Researcher: The target is a flavodoxin from Tsarbombavirus. Its site spans loops, helices and a strand, mixing charged and hydrophobic side chains.

The target sequence is MTFKKPASLIVASEKGNTLGILHYLEDKDFEFTERITKFRGTDEIQRALDYADIVVLGVSTYSTTYQQEPEFPKQIARFQETLESIEGKQVILFGSGRSEYPLFCGALDYLESVLKEKNTILAKYKFEGYPRETQKKEFAKLVKEHIYANN

The starting minibinder, 71 residues long, is MELITPEEYREYKEEATKELLSQGVSEDDVAEYLKIFVGQSDRDFREMTKDDVEFLFNFLFNYVKKDMARQ

Predicted structure:
Amino acid sequence: MTFKKPASLIVASEKGNTLGILHYLEDKDFEFTERITKFRGTDEIQRALDYADIVVLGVSTYSTTYQQEPEFPKQIARFQETLESIEGKQVILFGSGRSEYPLFCGALDYLESVLKEKNTILAKYKFEGYPRETQKKEFAKLVKEHIYANN
Amino acid sequence: MELITPEEYREYKEEATKELLSQGVSEDDVAEYLKIFVGQSDRDFREMTKDDVEFLFNFLFNYVKKDMARQ
Repeated sequence: MTFKKPASLIVASEKGNTLGILHYLEDKDFEFTERITKFRGTDEIQRALDYADIVVLGVSTYSTTYQQEPEFPKQIARFQETLESIEGKQVILFGSGRSEYPLFCGALDYLESVLKEKNTILAKYKFEGYPRETQKKEFAKLVKEHIYANN
Repeated sequence: MELITPEEYREYKEEATKELLSQGVSEDDVAEYLKIFVGQSDRDFREMTKDDVEFLFNFLFNYVKKDMARQ
């Protein structure tokens, strides 16, 4: 039968565009919802990670440098060790970017490459700018299908 | 869905500023919250509905309430 897996939502959004994809997800879908900001310590993010089987991790990608390879977003560098230490989890990556930059949503490609060695990457959901209605609904369906999956 | 106008979006930001200040959030922190939660560019803004804007501001207010409760 259907049951709920414990999930945490962790999101870093620089302008709110990455947050927009969450429109049709609800607080009750997650054990913890944490926003990576200057107002959060790393231990708060670590606690959200510890309680979850599914980590829904969102990061924005906005390059202001001339980069040739994917990299961790510098704006949240103080959380890099915490996020890269995730292991034994099922991970859904998501985030907004701009195709006019060399590496569209490159932060997600970087995180996938690091995390896939110790985790299961369920999805990597890329979108541009503020998400469209269909993308908000599609993402909610994707996440809920994993959280409320039959065994 | 009705698109948000520039004047309506500005009004949302003004009301949010007043509300956050009334909750004891410093002026500098209010500016930071608005930047990182609702700092969309003009081109992103022009395609946002009123529902989109309400979602983001509700997300912001819920986040700040949780943050204040931890102190």

Modeller: Every structure and outcome here is computed, and nothing about binding has been measured.

Researcher: The first mutant combines Tyr33→Ile and Arg70→Asp. Binder Tyr33 rests on target Phe39, while Arg70 forms salt bridges with target Glu34 and Glu44, near Arg40.

Modeller: The pair is predicted to be harmless, and the start remains the incumbent, our best design so far. Ile33 grazes target Arg35, and Asp70 has no lasting partner. The old contacts may be dispensable, or offset by new ones from binder Ile36 and Asp44.

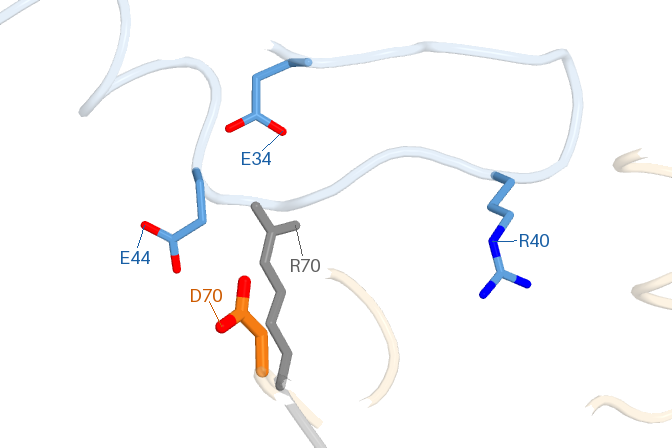
Arg70→Asp beside target Glu34, Arg40 and Glu44, with the old side chain gray, the new orange and target residues blue. In every panel, a dashed line is a polar contact in that particular model; the text follows the consensus of the predictions, so the two can differ.

Researcher: What about Leu56→Met, in helix 4? The leucine touches target Tyr130.

Modeller: This is expected to be a weaker binder. Methionine meets target Gly16 and Leu19 instead, and its flexible chain may fit less snugly than branched leucine.

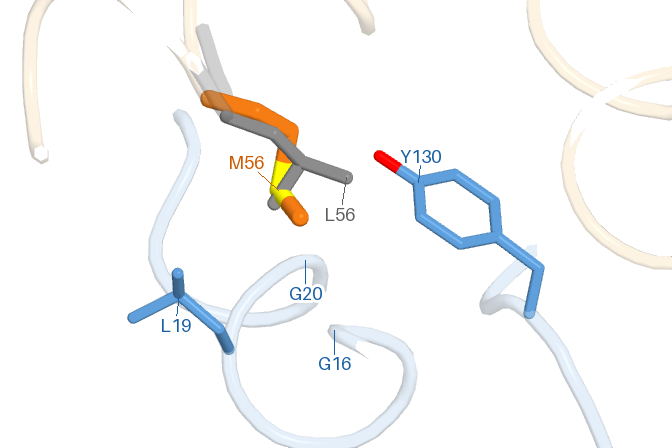
Leu56→Met with target Gly16, Leu19, Gly20 and Tyr130.

Researcher: Met48, in a binder loop, also lies against target Tyr130. How does Met48→Phe fare?

Modeller: It is far less likely to bind, by the model. No reliable complex emerges, so I can only suggest that a rigid ring fails to fit where methionine can bend.

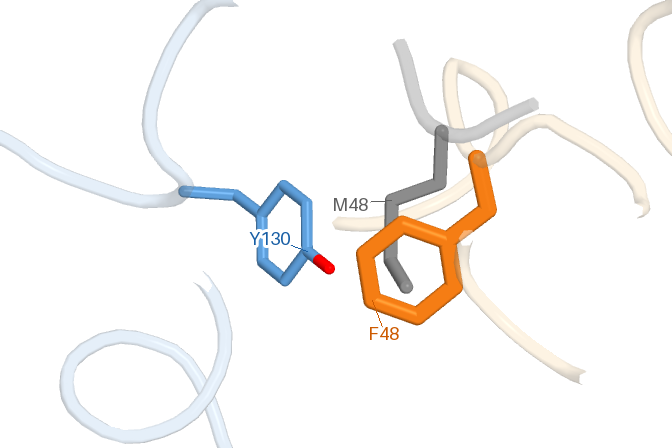
Met48→Phe with target Tyr130.

Researcher: Lys35→Tyr changes a helix 2 residue that just brushes target Glu14 and Lys15.

Modeller: The edit is predicted to be harmful. Tyrosine settles against target Glu14, and the contacts do not explain the decline.

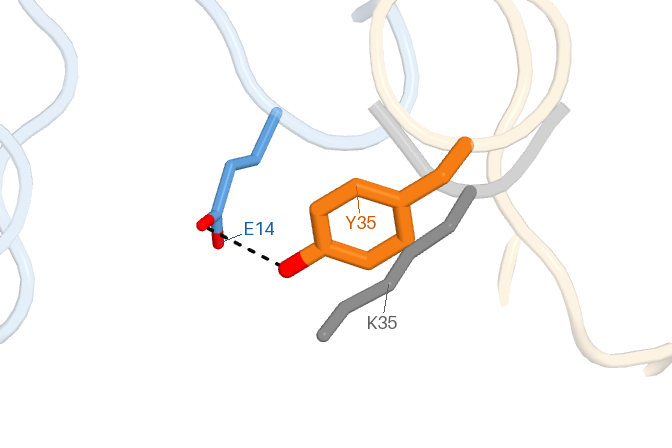
Lys35→Tyr with target Glu14.

Researcher: And Arg43→Gln, in helix 3? The arginine pairs with target Glu100 but sits near the like charge of target Arg98.

Modeller: A weaker binder is expected. Glutamine keeps no steady contact, and binder Gln40 and Leu56 lose contacts too. The salt bridge probably outweighs the repulsion.

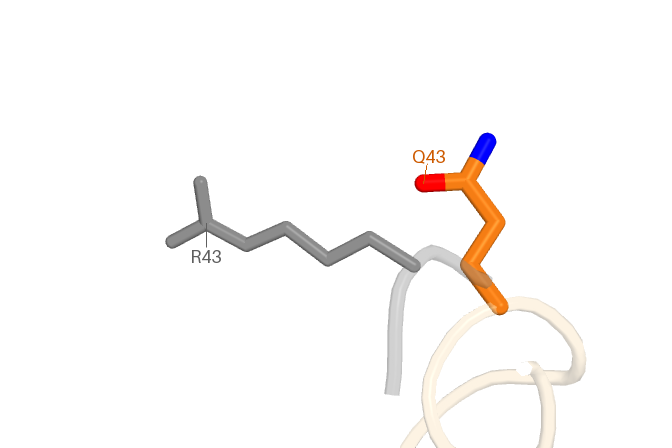
Arg43→Gln, with the old binder laid onto the new pose.

Researcher: Arg70→Trp replaces the helix 4 partner of target Glu34 and Glu44, this time alone.

Modeller: That is predicted to be harmless, leaving the incumbent in place. Tryptophan only skims target Glu44 and Arg47, suggesting that those salt bridges add little, perhaps because target Arg40 repels the arginine.

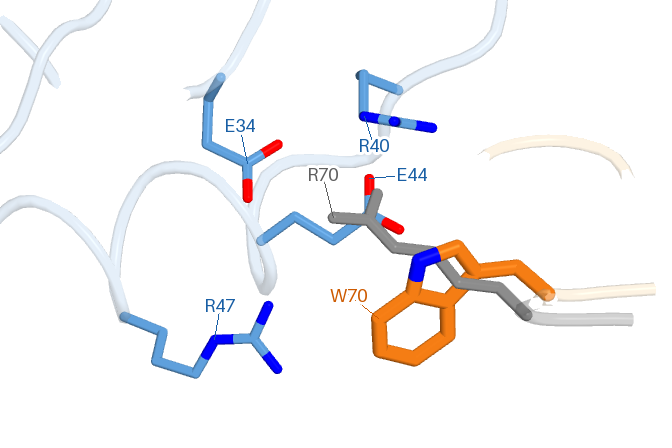
Arg70→Trp with target Glu34, Arg40, Glu44 and Arg47.

Researcher: Phe55→Tyr adds a hydroxyl to a helix 4 ring lying on target Leu22 and His23.

Modeller: By the model, this mutant is less likely to bind. Tyrosine keeps target His23 but loses Leu22, so the polar hydroxyl may suit this hydrophobic spot poorly.

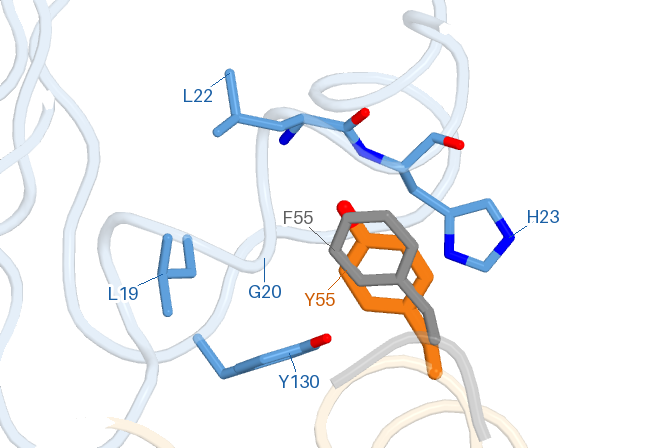
Phe55→Tyr with target Leu19, Leu22, His23 and Tyr130.

Researcher: What of Ile36→Ala, in helix 2? Isoleucine touches target Thr37, and its backbone hydrogen-bonds to target Arg35.

Modeller: Predicted binding is about unchanged, so the incumbent stays. Alanine makes a backbone hydrogen bond with target Gly16. Such bonds need no large side chain, which may explain the tolerance.

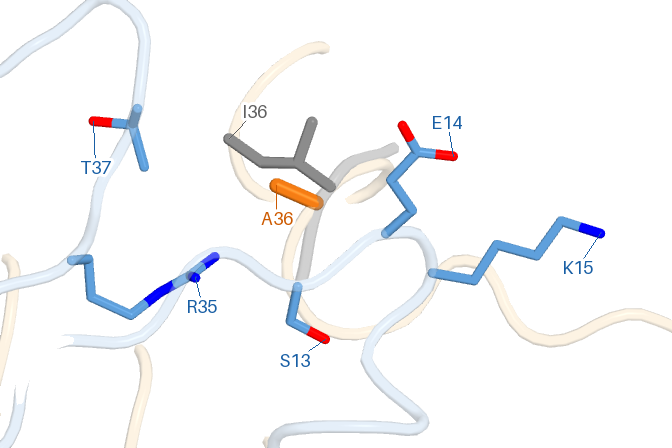
Ile36→Ala with target Ser13, Glu14, Lys15, Arg35 and Thr37.

Researcher: Next, Met48→Phe comes with Asp52→Ile. Both old residues touch target Tyr130, and Asp52 also pairs with target Lys136.

Modeller: This is expected to be a much weaker binder, with no dependable placement on the target. Met48→Phe does that alone, so the effect of Asp52→Ile cannot be read.

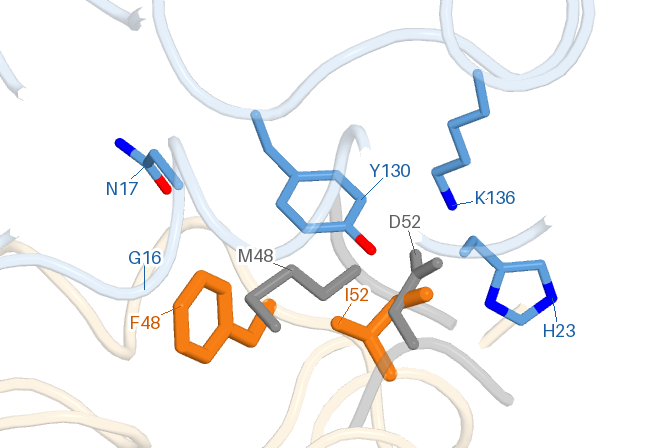
Asp52→Ile and Met48→Phe with target His23, Tyr130 and Lys136.

Researcher: Phe55→Leu puts a smaller hydrophobic residue where the ring meets target Leu22 and His23.

Modeller: It is predicted to be very harmful, leaving the binder's position uncertain. Taken with the tyrosine mutant, this suggests a need for a full, nonpolar aromatic ring.

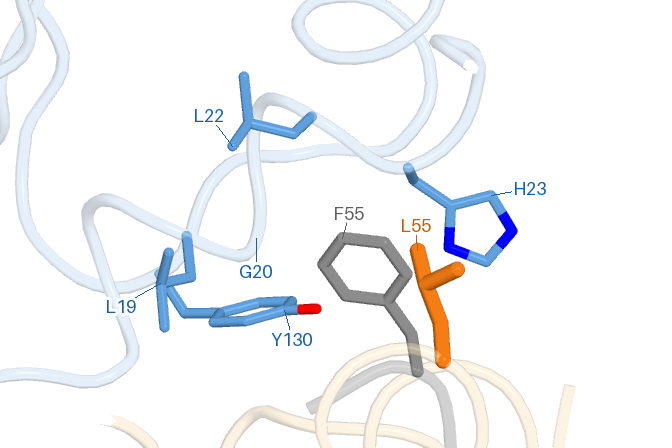
Phe55→Leu with target Leu19, Leu22, His23 and Tyr130.

Researcher: One helical turn along, binder Phe59 rests on target Leu19. What does Phe59→Asp do?

Modeller: This mutant is expected to be a stronger binder and becomes the incumbent. Aspartate forms a salt bridge with target Arg35, while binder Lys35 and Ile36 gain backbone hydrogen bonds to target Lys15. Matching the arginine's charge seems worth more than the ring's packing.

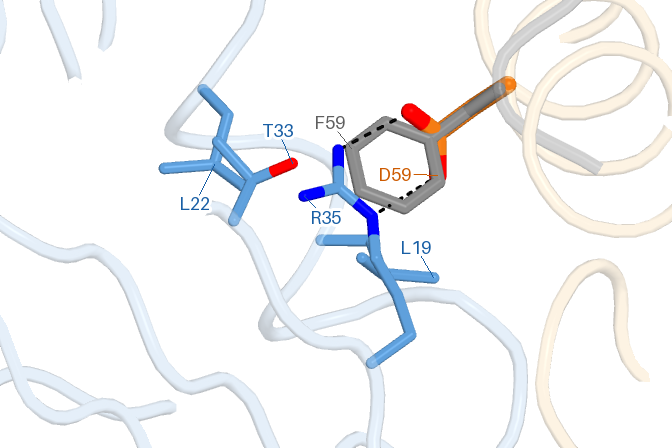
Phe59→Asp with target Leu19, Leu22, Thr33 and Arg35.

Researcher: On that background comes Tyr63→Thr, also in helix 4. Tyrosine lies against target Arg35, Thr37 and Arg40, hydrogen-bonding to Thr37 and Arg40.

Modeller: The edit is predicted to be helpful and is carried forward. Threonine only grazes target Arg35 and Thr37, but binder Tyr33, Ile36 and Lys66 gain contacts with target Thr37, Ser13 and Thr33, respectively. A smaller side chain may let its neighbours settle closer.

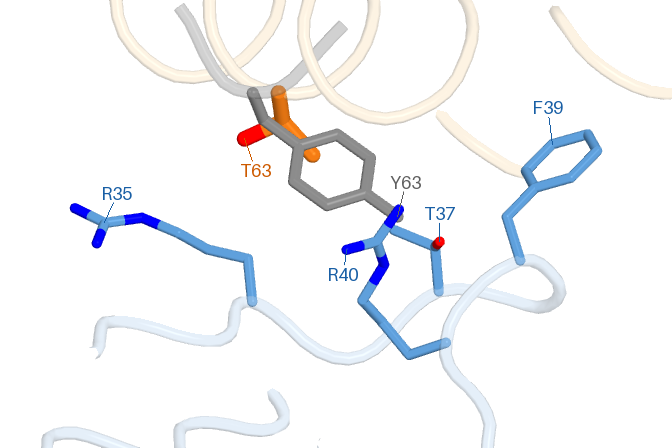
Tyr63→Thr with target Arg35, Thr37, Phe39 and Arg40.

Researcher: Tyr12→Lys alters a helix 1 residue with no lasting target contact.

Modeller: The mutant is about as likely to bind, by the model, and is not kept. Lysine also stays off the target, probably explaining the indifference despite some shifted contacts elsewhere.

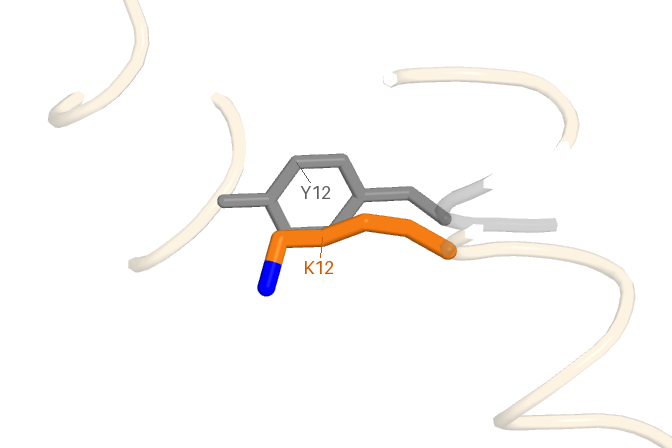
Tyr12→Lys in the binder.

Researcher: And Val53→Ala? This helix 4 valine has no regular target partner either.

Modeller: It is predicted to be harmless, and the incumbent stands. Alanine likewise finds no partner, and a new hydrogen bond from binder Asp52 to target His23 brings no evident net gain.

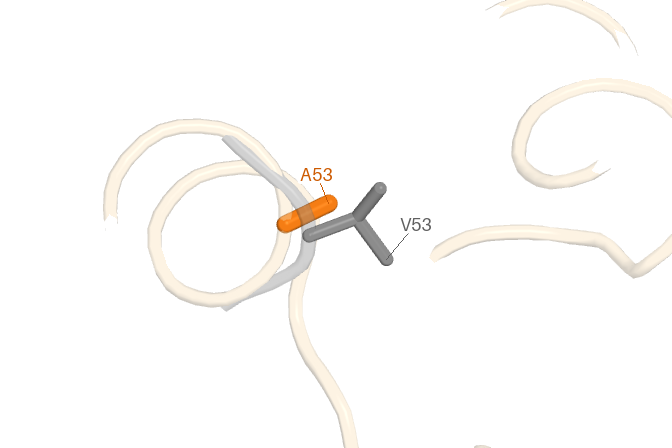
Val53→Ala in the binder.

Researcher: Now take Phe37→Thr with Arg70→His. Phe37, in helix 2, touches target Leu19, while Arg70 pairs with target Glu44 near Arg40.

Modeller: Together they are expected to give a weaker binder. Thr37 trades that packing for a backbone hydrogen bond to target Gly16, His70 only brushes target Arg40 and Glu44, and binder Ile36 loses contacts. Since position 70 tolerates other edits, the lost phenylalanine is the likelier cause, though no mutant isolates it.

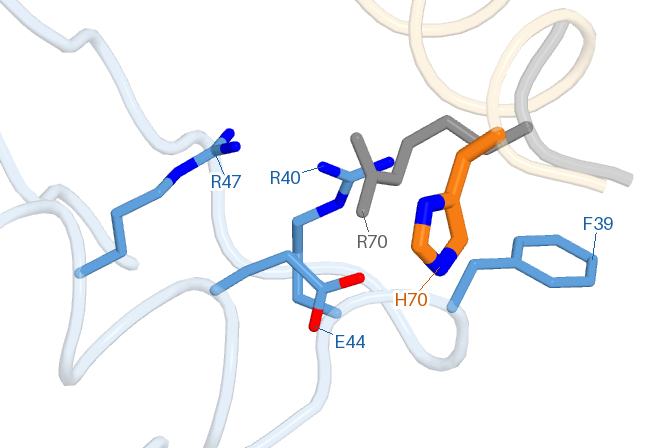
Arg70→His with target Phe39, Arg40, Glu44 and Arg47.

Researcher: What about Asp52→Gly with Val53→Ala? Asp52, in helix 4, touches target Tyr130 and pairs with target Lys136, while Val53 has no steady partner.

Modeller: This mutant is more likely to bind, by the model, and becomes the incumbent. Gly52 barely reaches target His23, Tyr130 and Lys136, and Ala53 stays clear. Binder Ile36 loses contacts, but binder Gln40 gains hydrogen bonds to target Lys15's backbone and meets target Gly16. Less bulk may let the binder reseat. Val53→Ala alone is neutral, pointing to the glycine or the combination.

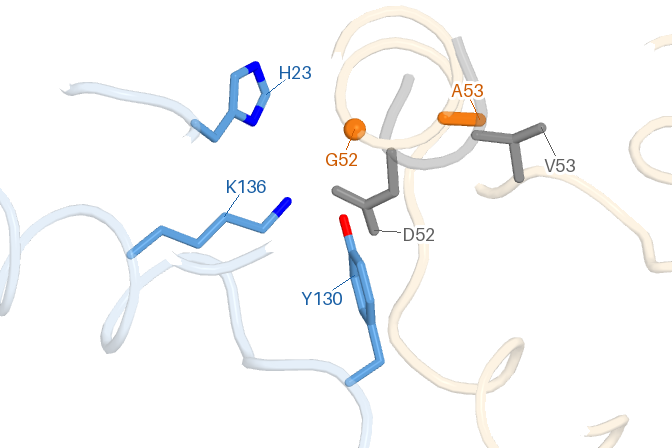
Asp52→Gly and Val53→Ala with target His23, Tyr130 and Lys136.

Researcher: Asp29→His changes a helix 2 residue that pairs with target Lys38 and touches target Phe39.

Modeller: That is predicted to be harmful. Histidine still meets target Phe39 but loses the salt bridge, and binder Gln71 parts from that same ring. The negative charge probably matters here.

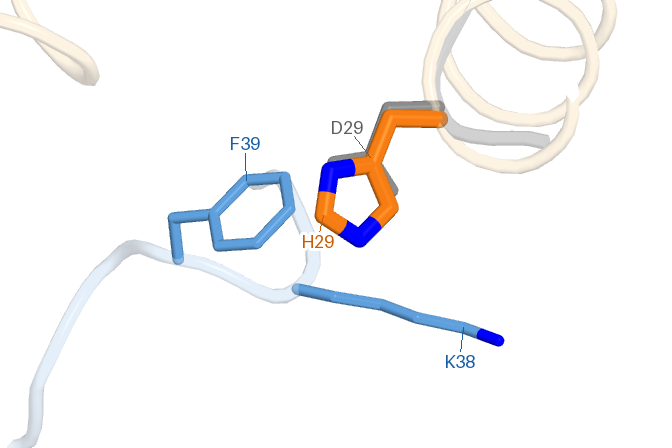
Asp29→His with target Lys38 and Phe39.

Researcher: Which design is best overall?

Modeller: The one carrying Phe59→Asp, Tyr63→Thr, Asp52→Gly and Val53→Ala. It is expected to be a much stronger binder than the start, with a confidently predicted interface.

Its sequence is MELITPEEYREYKEEATKELLSQGVSEDDVAEYLKIFVGQSDRDFREMTKDGAEFLFNDLFNTVKKDMARQ

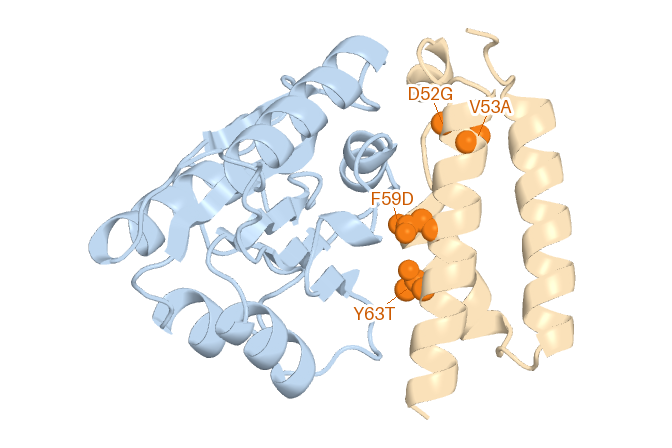
The final complex, with the target pale blue, the binder pale orange and side chains that differ from the start as orange spheres.

Researcher: So what does this target want from a binder?

Modeller: The predictions favor hydrophobic packing supported by matched charges. On the binder, that means phenylalanine at 55 against target Leu22 and His23, flexible methionine at 48 against target Tyr130, and leucine at 56 and probably phenylalanine at 37 against target Leu19. Binder Asp29, Arg43 and Asp59 should face target Lys38, Glu100 and Arg35, respectively.

They also favor small residues at binder position 63 and at 52 and 53 together, with backbone hydrogen bonds to the target's Lys15 and Gly16. They disfavor a ring at binder position 48, leucine or tyrosine at 55, methionine at 56, tyrosine at 35, and giving up the charges at 29 or 43.